The starting design is a 126-residue nanobody with no reliably predicted position on its target, a Streptomyces acetyl-CoA synthetase (the sequence may cover just one domain). All structures and outcomes here come from computation, not from experiment.

Target sequence: MTPSSSPRGTTTATPSSGCVAGSATVTHSSGDASVESLCVRSGTTVTVVLEPRSQGSWPQPRSSNPMLALVASSVADGKGGLRVTVRAARIGAASVTWGPENAPLFTLRLSVAAYPVQ

Starting nanobody: QVQLQESGGGLVQPGSSLRLSCAASGFDFSKSIMHWVRQAPGKGPEWVSIIRGSDGDTNYATSVKGRFSISRDNPSKTLYLQMNSLRPEDSAVYYCARLLFLAQRGDRYEIRLKYRGQGTQVTVSS

The two are predicted to dock like this:
């Protein structure tokens, strides 16, 4: 029995298949919204491309639950940007956060959904 | 504050070429990843092409690869799309854009726009 059959705060009316699968790229600049959300299916690799900041470099990210959303790599691009690979490994929700815990520069909220059995 | 303004569209015959331009302001263009996206009537937005701010990497949707070429001029903050061998299925409003994300599922591309301009209409019709 997988958790995908349990109602976990998702809407029951036509749940969107807007959750991405396989791979995705999220691009963020320091002037964009500081919190973004993305629904992915388990097994998805998300590349987060952080464009250079006007002041300072991007700090290394942290995952709120590495068993669900693992930061697999975080590599500076040599021009002030940061390229981060996140693996969405388990069903649930997690956040990947850059910057101080009390004042994050950017937070990516991932909802990780089951891969359809087809 | 962020402004993107597309131009260069028009009505052309199949096989024609067009060059689209996009004037950008309100952000650090030279460091930004830029895209072209198009939208035909009654359809959702379709990703066309990407160019990185470092000028090194470009890529294209399968449907336009070999016919379209993306380029940029960082000093003038201008993005370009050269469209050759135009076909009726290329008819759409073309937007220069910044994306929140881009995902590929087989031959299809899923996108969420962050910003786009007003667009420029390209119509390819005999």
């Amino acid at each position: 029995m997988t958790p995908s059959s349990s109602p976990r705060g998702t809407t029951t009316a036509t749940p969107s298949s807007g959750c991405v699968a396989g791979s995705a790229t999220v691009t963020h600049s320091s002037g964009d919204a500081s919190v973004e959300s993305l629904c992915v299916r388990s097994g998805t690799t998300v590349t987060v491309v952080l464009e250079p900041r006007s002041q300072g470099s991007w700090p290394q990210p942290r995952s709120s639950n590495p068993m669900l959303a693992l930061v697999a790599s975080s590599v500076a691009d040599g021009k002030g940007g940061l390229r981060v690979t996140v693996r969405a490994a388990r069903i649930g929700a997690a956040s990947v956060t850059w910057g101080p815990e009390n004042a994050p520069l950017f937070t990516l909220r991932l909802s990780v959904a089951a891969y359809p059995v087809q | 504050q962020v402004q993107l303004q597309e131009s260069g569209g028009g009505l052309v015959q199949p096989g024609s070429s067009l060059r689209l331009s996009c004037a950008a302001s309100g952000f650090d263009f030279s460091k930004s990843i830029m895209h072209w996206v198009r939208q035909a009537p009654g359809k959702g937005p379709e990703w066309v092409s990407i160019i990185r701010g470092s000028d090194g990497d470009t890529n294209y949707a399968t449907s336009v690869k070999g016919r379209f070429s993306i380029s940029r001029d960082n000093p003038s903050k201008t993005l370009y799309l050269q469209m050759n061998s135009l076909r009726p299925e290329d008819s759409a409003v073309y937007y220069c854009a910044r994306l929140l994300f881009l995902a590929q599922r087989g031959d299809r591309y899923e996108i969420r726009l962050k910003y786009r301009g007003q667009g420029t209409q390209v119509t390819v019709s005999s």

Residues are numbered sequentially along each chain, not by an antibody scheme. CDR1, CDR2 and CDR3 are the binder's three recognition loops.

Trial 1 makes K31S+R105P, in CDR1 and CDR3, and the predicted grip on the target loosens. Two positive charges go, and proline restricts the backbone. Neither version settles into a trustworthy pose, so contacts cannot explain the loss. The start remains the best design so far.

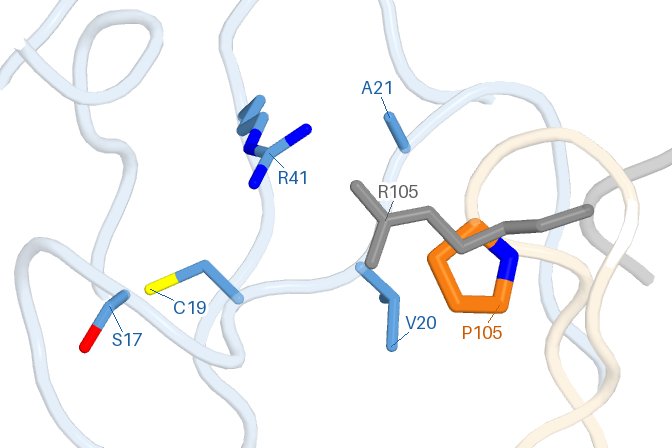
R105P, with the old side chain in gray, the new one in orange, and target residues including V20, A21 and R41 in blue. In every panel, a dashed line is a polar contact in that particular model; the text follows the consensus of the predictions, so the two can differ.

Trial 2 tries R98N in CDR3, a swap that lowers predicted affinity. A long, positive side chain becomes short and neutral. The arginine may offer useful reach or charge, but there is still no dependable pose to check this against, and R98 stays.

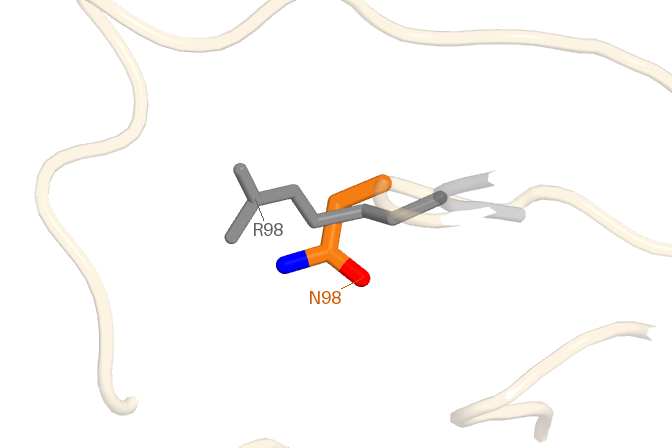
R98N, with no target residue near enough to be drawn.

Trial 3 makes S32T+K114R, in CDR1 and CDR3, and computed affinity is roughly maintained. This variant does take up a definite position: binder T32 rests against target S29, while binder R114 lies against target D32 and forms salt bridges, pairings of opposite charges, with target D32 and E36. These plausible contacts bring no clear gain, and the pair is not kept.

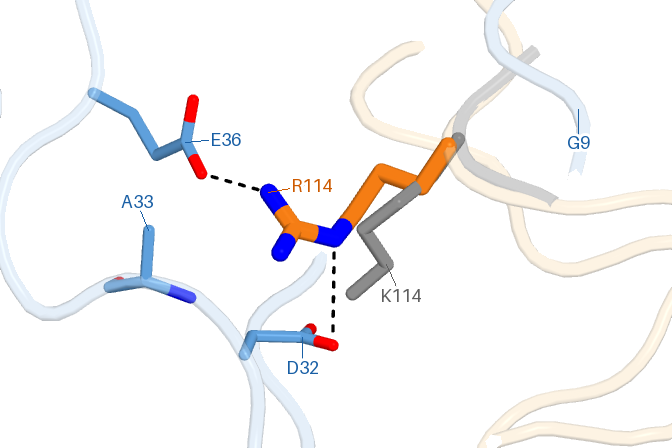
K114R beside target D32, A33 and E36.

Trial 4 puts S32F+K114Y at the same two positions, and the target is expected to be held more weakly. Both side chains become aromatic, and the charge at 114 disappears. With no reliable pose, added bulk and lost charge are both possible causes.

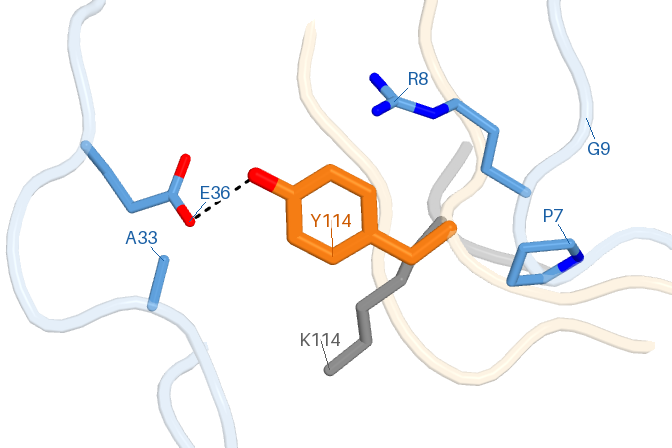
K114Y with target R8, A33 and E36.

Trial 5, S32H+K114Y, makes the modelled interaction weaker than that of the best design so far, which is still the start. Again the placement is uncertain. K114Y is common to this trial and the previous one, which makes it a suspect, but both also enlarge binder residue 32.

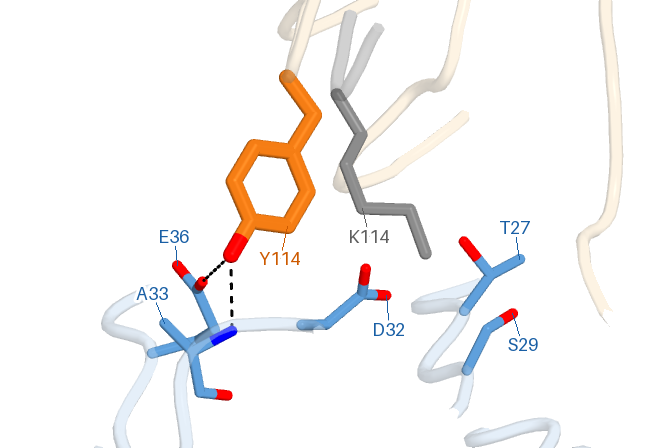
K114Y with target S29, D32 and E36.

Trial 6 makes L102I in CDR3, and the predicted grip stays about the same. Isoleucine keeps leucine's size and hydrophobic character while moving the branch closer to the backbone. That similarity may explain the tolerance, though neither design has a settled pose. Leucine stays.

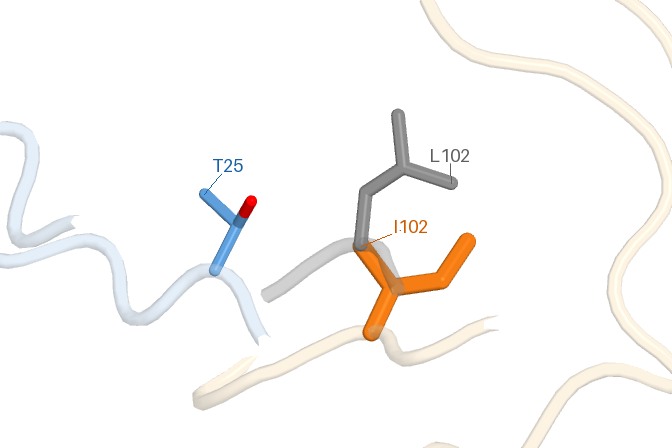
L102I next to target T25.

Trial 7 combines S54W+A103P, in CDR2 and CDR3, and this lowers computed affinity. Tryptophan adds a large ring system, and proline removes a backbone hydrogen-bond donor. No dependable contacts are available to tell which matters, and both swaps are dropped.

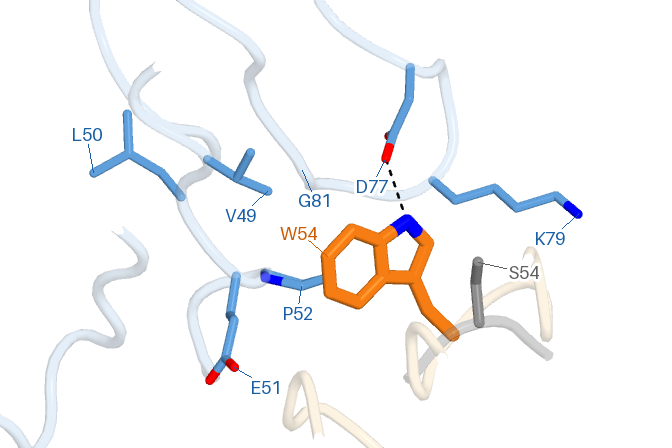
S54W among target V49, E51, P52 and K79.

Trial 8 makes R105D in CDR3, and predicted affinity increases. The binder now has a defined pose, with its D105 against A21 in a target loop. Binder L100, L102 and Q104 form backbone hydrogen bonds with target T27, T25 and S23, respectively, like neighboring strands in a sheet. Target A21 is uncharged, so touching it does not explain the benefit of reversing a charge; perhaps an acid suits the wider surroundings better. This becomes the best design so far.

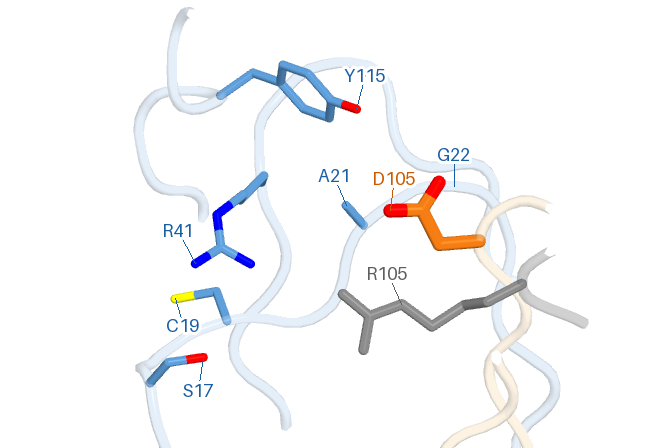
R105D with target A21, G22 and R41.

Trial 9 introduces L100H+L102N in CDR3, and the target is expected to be held far more weakly. The leucines' backbone bonds to target T27 and T25 give way to an uncertain pose. Histidine and asparagine could in principle make the same bonds, so the hydrophobic side chains probably help hold this stretch in place. Their separate shares are unknown.

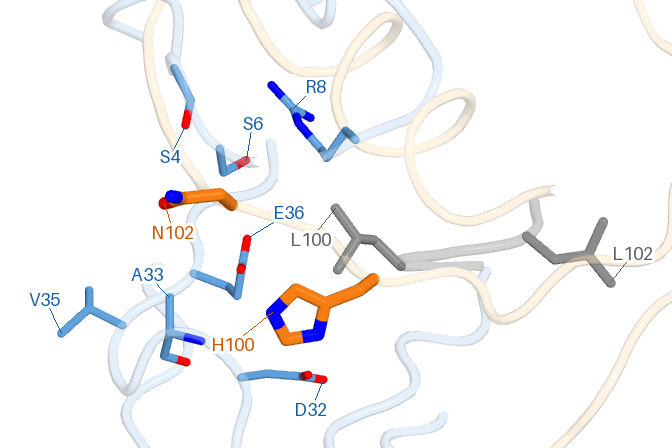
L100H+L102N with target D32, V35 and E36.

Trial 10, S32N+K114N, makes the modelled interaction much weaker. Beforehand, binder S32 only grazes target E51, whereas binder K114 sits against target D32 in a salt bridge. Afterward, no pose is convincing. Losing the charge pair is the likelier cause, although the two swaps are not separated.

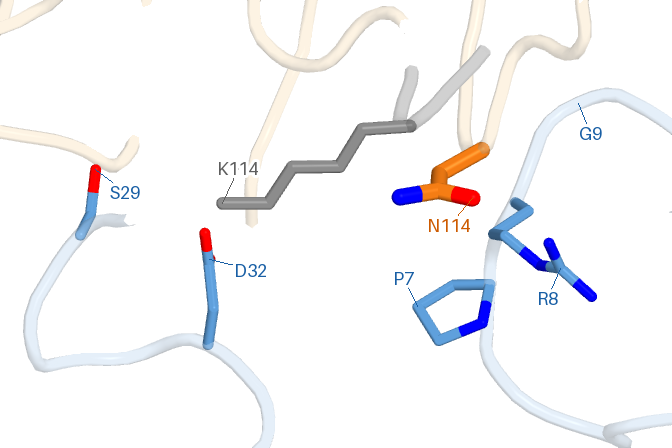
K114N near target R8, S29 and D32.

Trial 11 makes D105E, and the predicted grip neither tightens nor loosens appreciably. The pose moves, but the longer glutamate touches target A21 just as aspartate does. Either acid seems acceptable here, and D105 is retained.

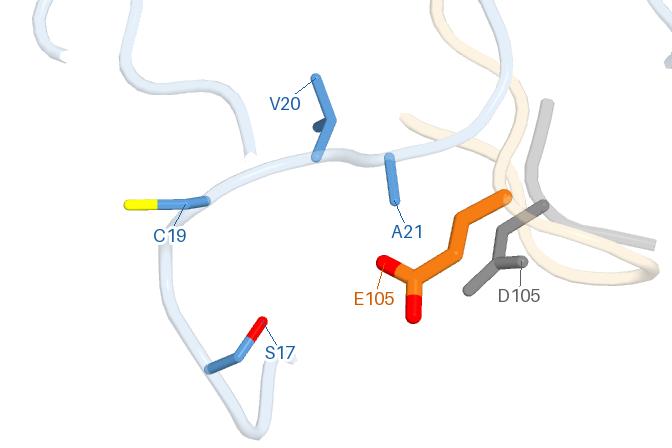
D105E beside target C19, V20 and A21.

Trial 12 tries Q104L+Y115V, both in CDR3, which sharply lowers predicted affinity. Binder Q104 pairs with the backbone of target S23, while binder Y115 has no consistent partner on the target. The variant loses its defined pose. The swaps might disturb the end of the paired strand, the loop's own shape, or both.

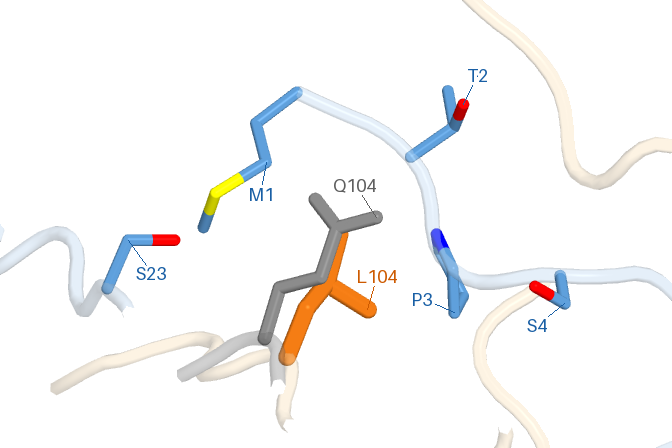
Q104L with target P3, S4 and S23.

Trial 13 makes K31S+F101I, in CDR1 and CDR3, and computed affinity increases greatly. Binder residue 31 touches target P52 before and after. Binder F101 lies against target V20, V26 and L38, whereas I101 keeps only L38 as the pose adjusts. Isoleucine is smaller and favors strand conformations, so it may let CDR3 seat better. K31S also appears in the unfavorable first trial, but neither swap is tested alone. Both are carried forward.

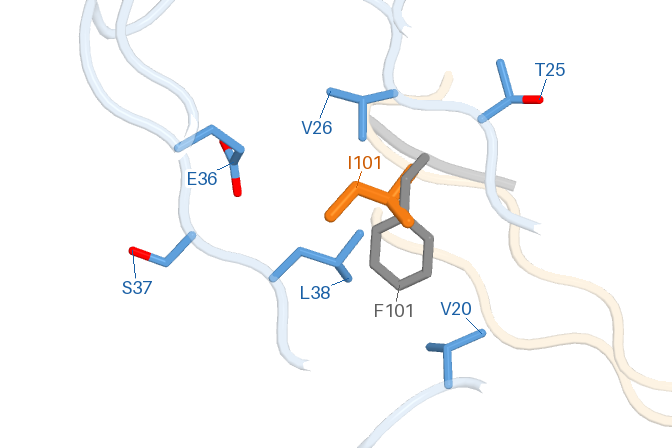
F101I among target V20, V26 and L38.

Trial 14 makes L102T, and the target is expected to be held far more weakly. The backbone bond to target T25 survives, but the binder shifts: its S31 leaves target P52, and its I33 loses a backbone hydrogen bond to target E51. A CDR3 swap can thus cost contacts in CDR1. Isoleucine, branched like threonine, is tolerated here in the starting design, so polarity seems a likelier problem than branching.

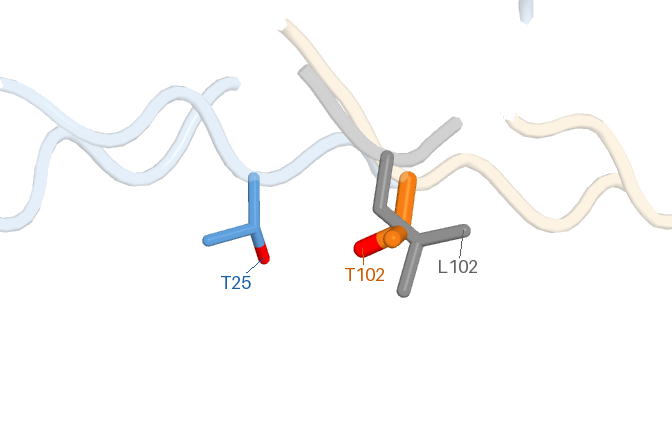
L102T next to target T25.

Trial 15, S31Y+R52D, in CDR1 and CDR2, makes the modelled interaction stronger. Binder R52 places a positive charge close to target R83, and D52 turns that likely repulsion into a salt bridge. As the pose shifts, binder Y31 keeps the contact with target P52 and also reaches target K79. Either swap could contribute, and both join the best design so far.

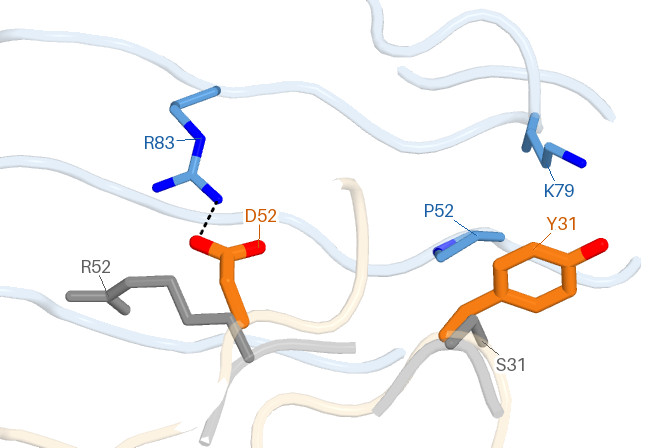
S31Y+R52D with target P52, K79 and R83.

Trial 16 makes L100I+R112Y in CDR3, and the predicted grip loosens greatly. Binder L100 pairs with the backbone of target T27, while binder R112 forms a salt bridge with target E36 and a hydrogen bond to the backbone of target S37. The variant cannot be placed reliably. Tyrosine cannot replace that salt bridge, a plausible cause, though L100I may add to the damage.

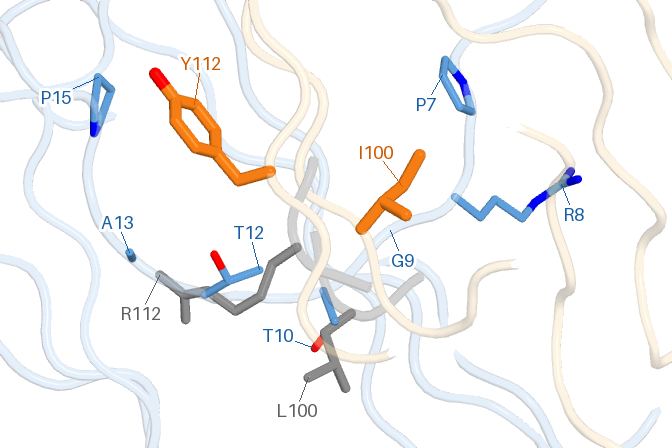
L100I+R112Y with target P7, R8, G9 and T10.

Trial 17 tries L102N+R112E, which steeply lowers computed affinity. With the pose no longer defined, the bonds to target T25, E36 and S37 cannot be traced. Glutamate would face target E36 with a like charge, and asparagine again makes binder position 102 polar. Either could be enough, and neither is kept.

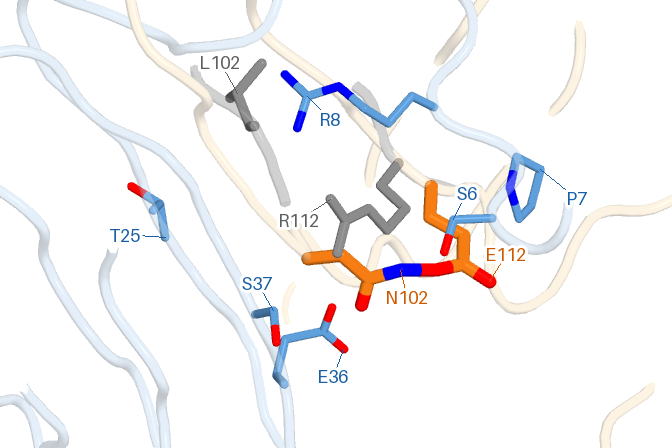
L102N+R112E with target T25, E36 and S37.

Trial 18 makes Q104E in CDR3, and predicted affinity decreases. Binder E104 keeps the backbone pairing with target S23 and even adds a hydrogen bond to it, but binder I33 loses its backbone bond to target E51. The local gain seems to be outweighed by that loss or by the cost of a new charge, so Q104 stays.

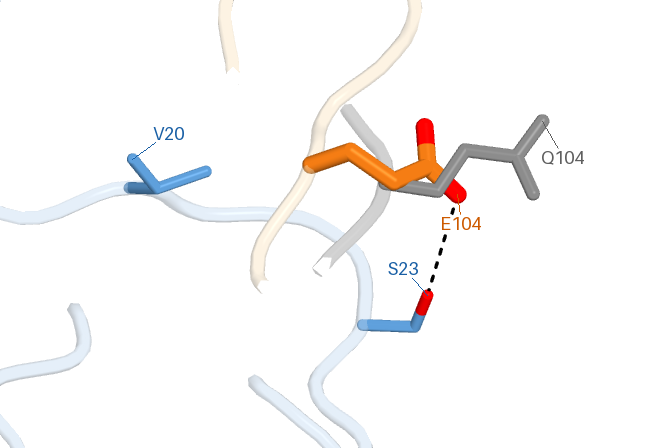
Q104E beside target V20 and S23.

The best design overall is the one from trial 15. It differs from the start by K31Y+R52D+F101I+R105D, has a confidently modelled interface, and is predicted to bind far better.

Final nanobody: QVQLQESGGGLVQPGSSLRLSCAASGFDFSYSIMHWVRQAPGKGPEWVSIIDGSDGDTNYATSVKGRFSISRDNPSKTLYLQMNSLRPEDSAVYYCARLLILAQDGDRYEIRLKYRGQGTQVTVSS

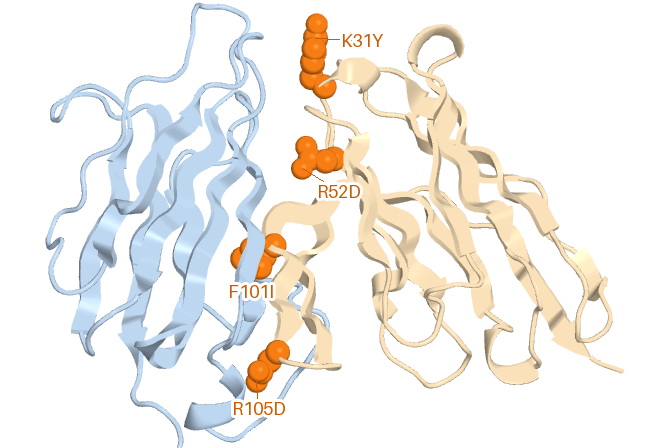
The whole final complex, with the target in pale blue, the binder in pale orange and the side chains that differ from the start as orange spheres.

Against this target, the predictions favor a CDR3 that runs alongside a target strand, with binder L100, L102 and Q104 bonded backbone to backbone with target T27, T25 and S23. Side chains still matter in this stretch: 102 does best when hydrophobic, and 104 does better as glutamine than as glutamate. Between these positions, the favored design has modest nonpolar side chains, with binder I101 against target L38 and binder A103 against target V20 and A24. An acid is preferred to arginine at binder position 105, beside target A21.

Around that strand, the predictions favor complementary charges: binder D52 with target R83, binder R98 with target E51, binder R112 with target E36, and lysine or arginine at binder 114 with target D32. In CDR1, Y31 rests on target P52 and K79, while the binder's I33 touches target V49 and bonds through its backbone to target E51. The changes to avoid, several of them seen only in paired swaps, are polar side chains at binder 100 or 102, proline in or next to the paired strand, removal of the charged partners, and like charges facing each other across the interface.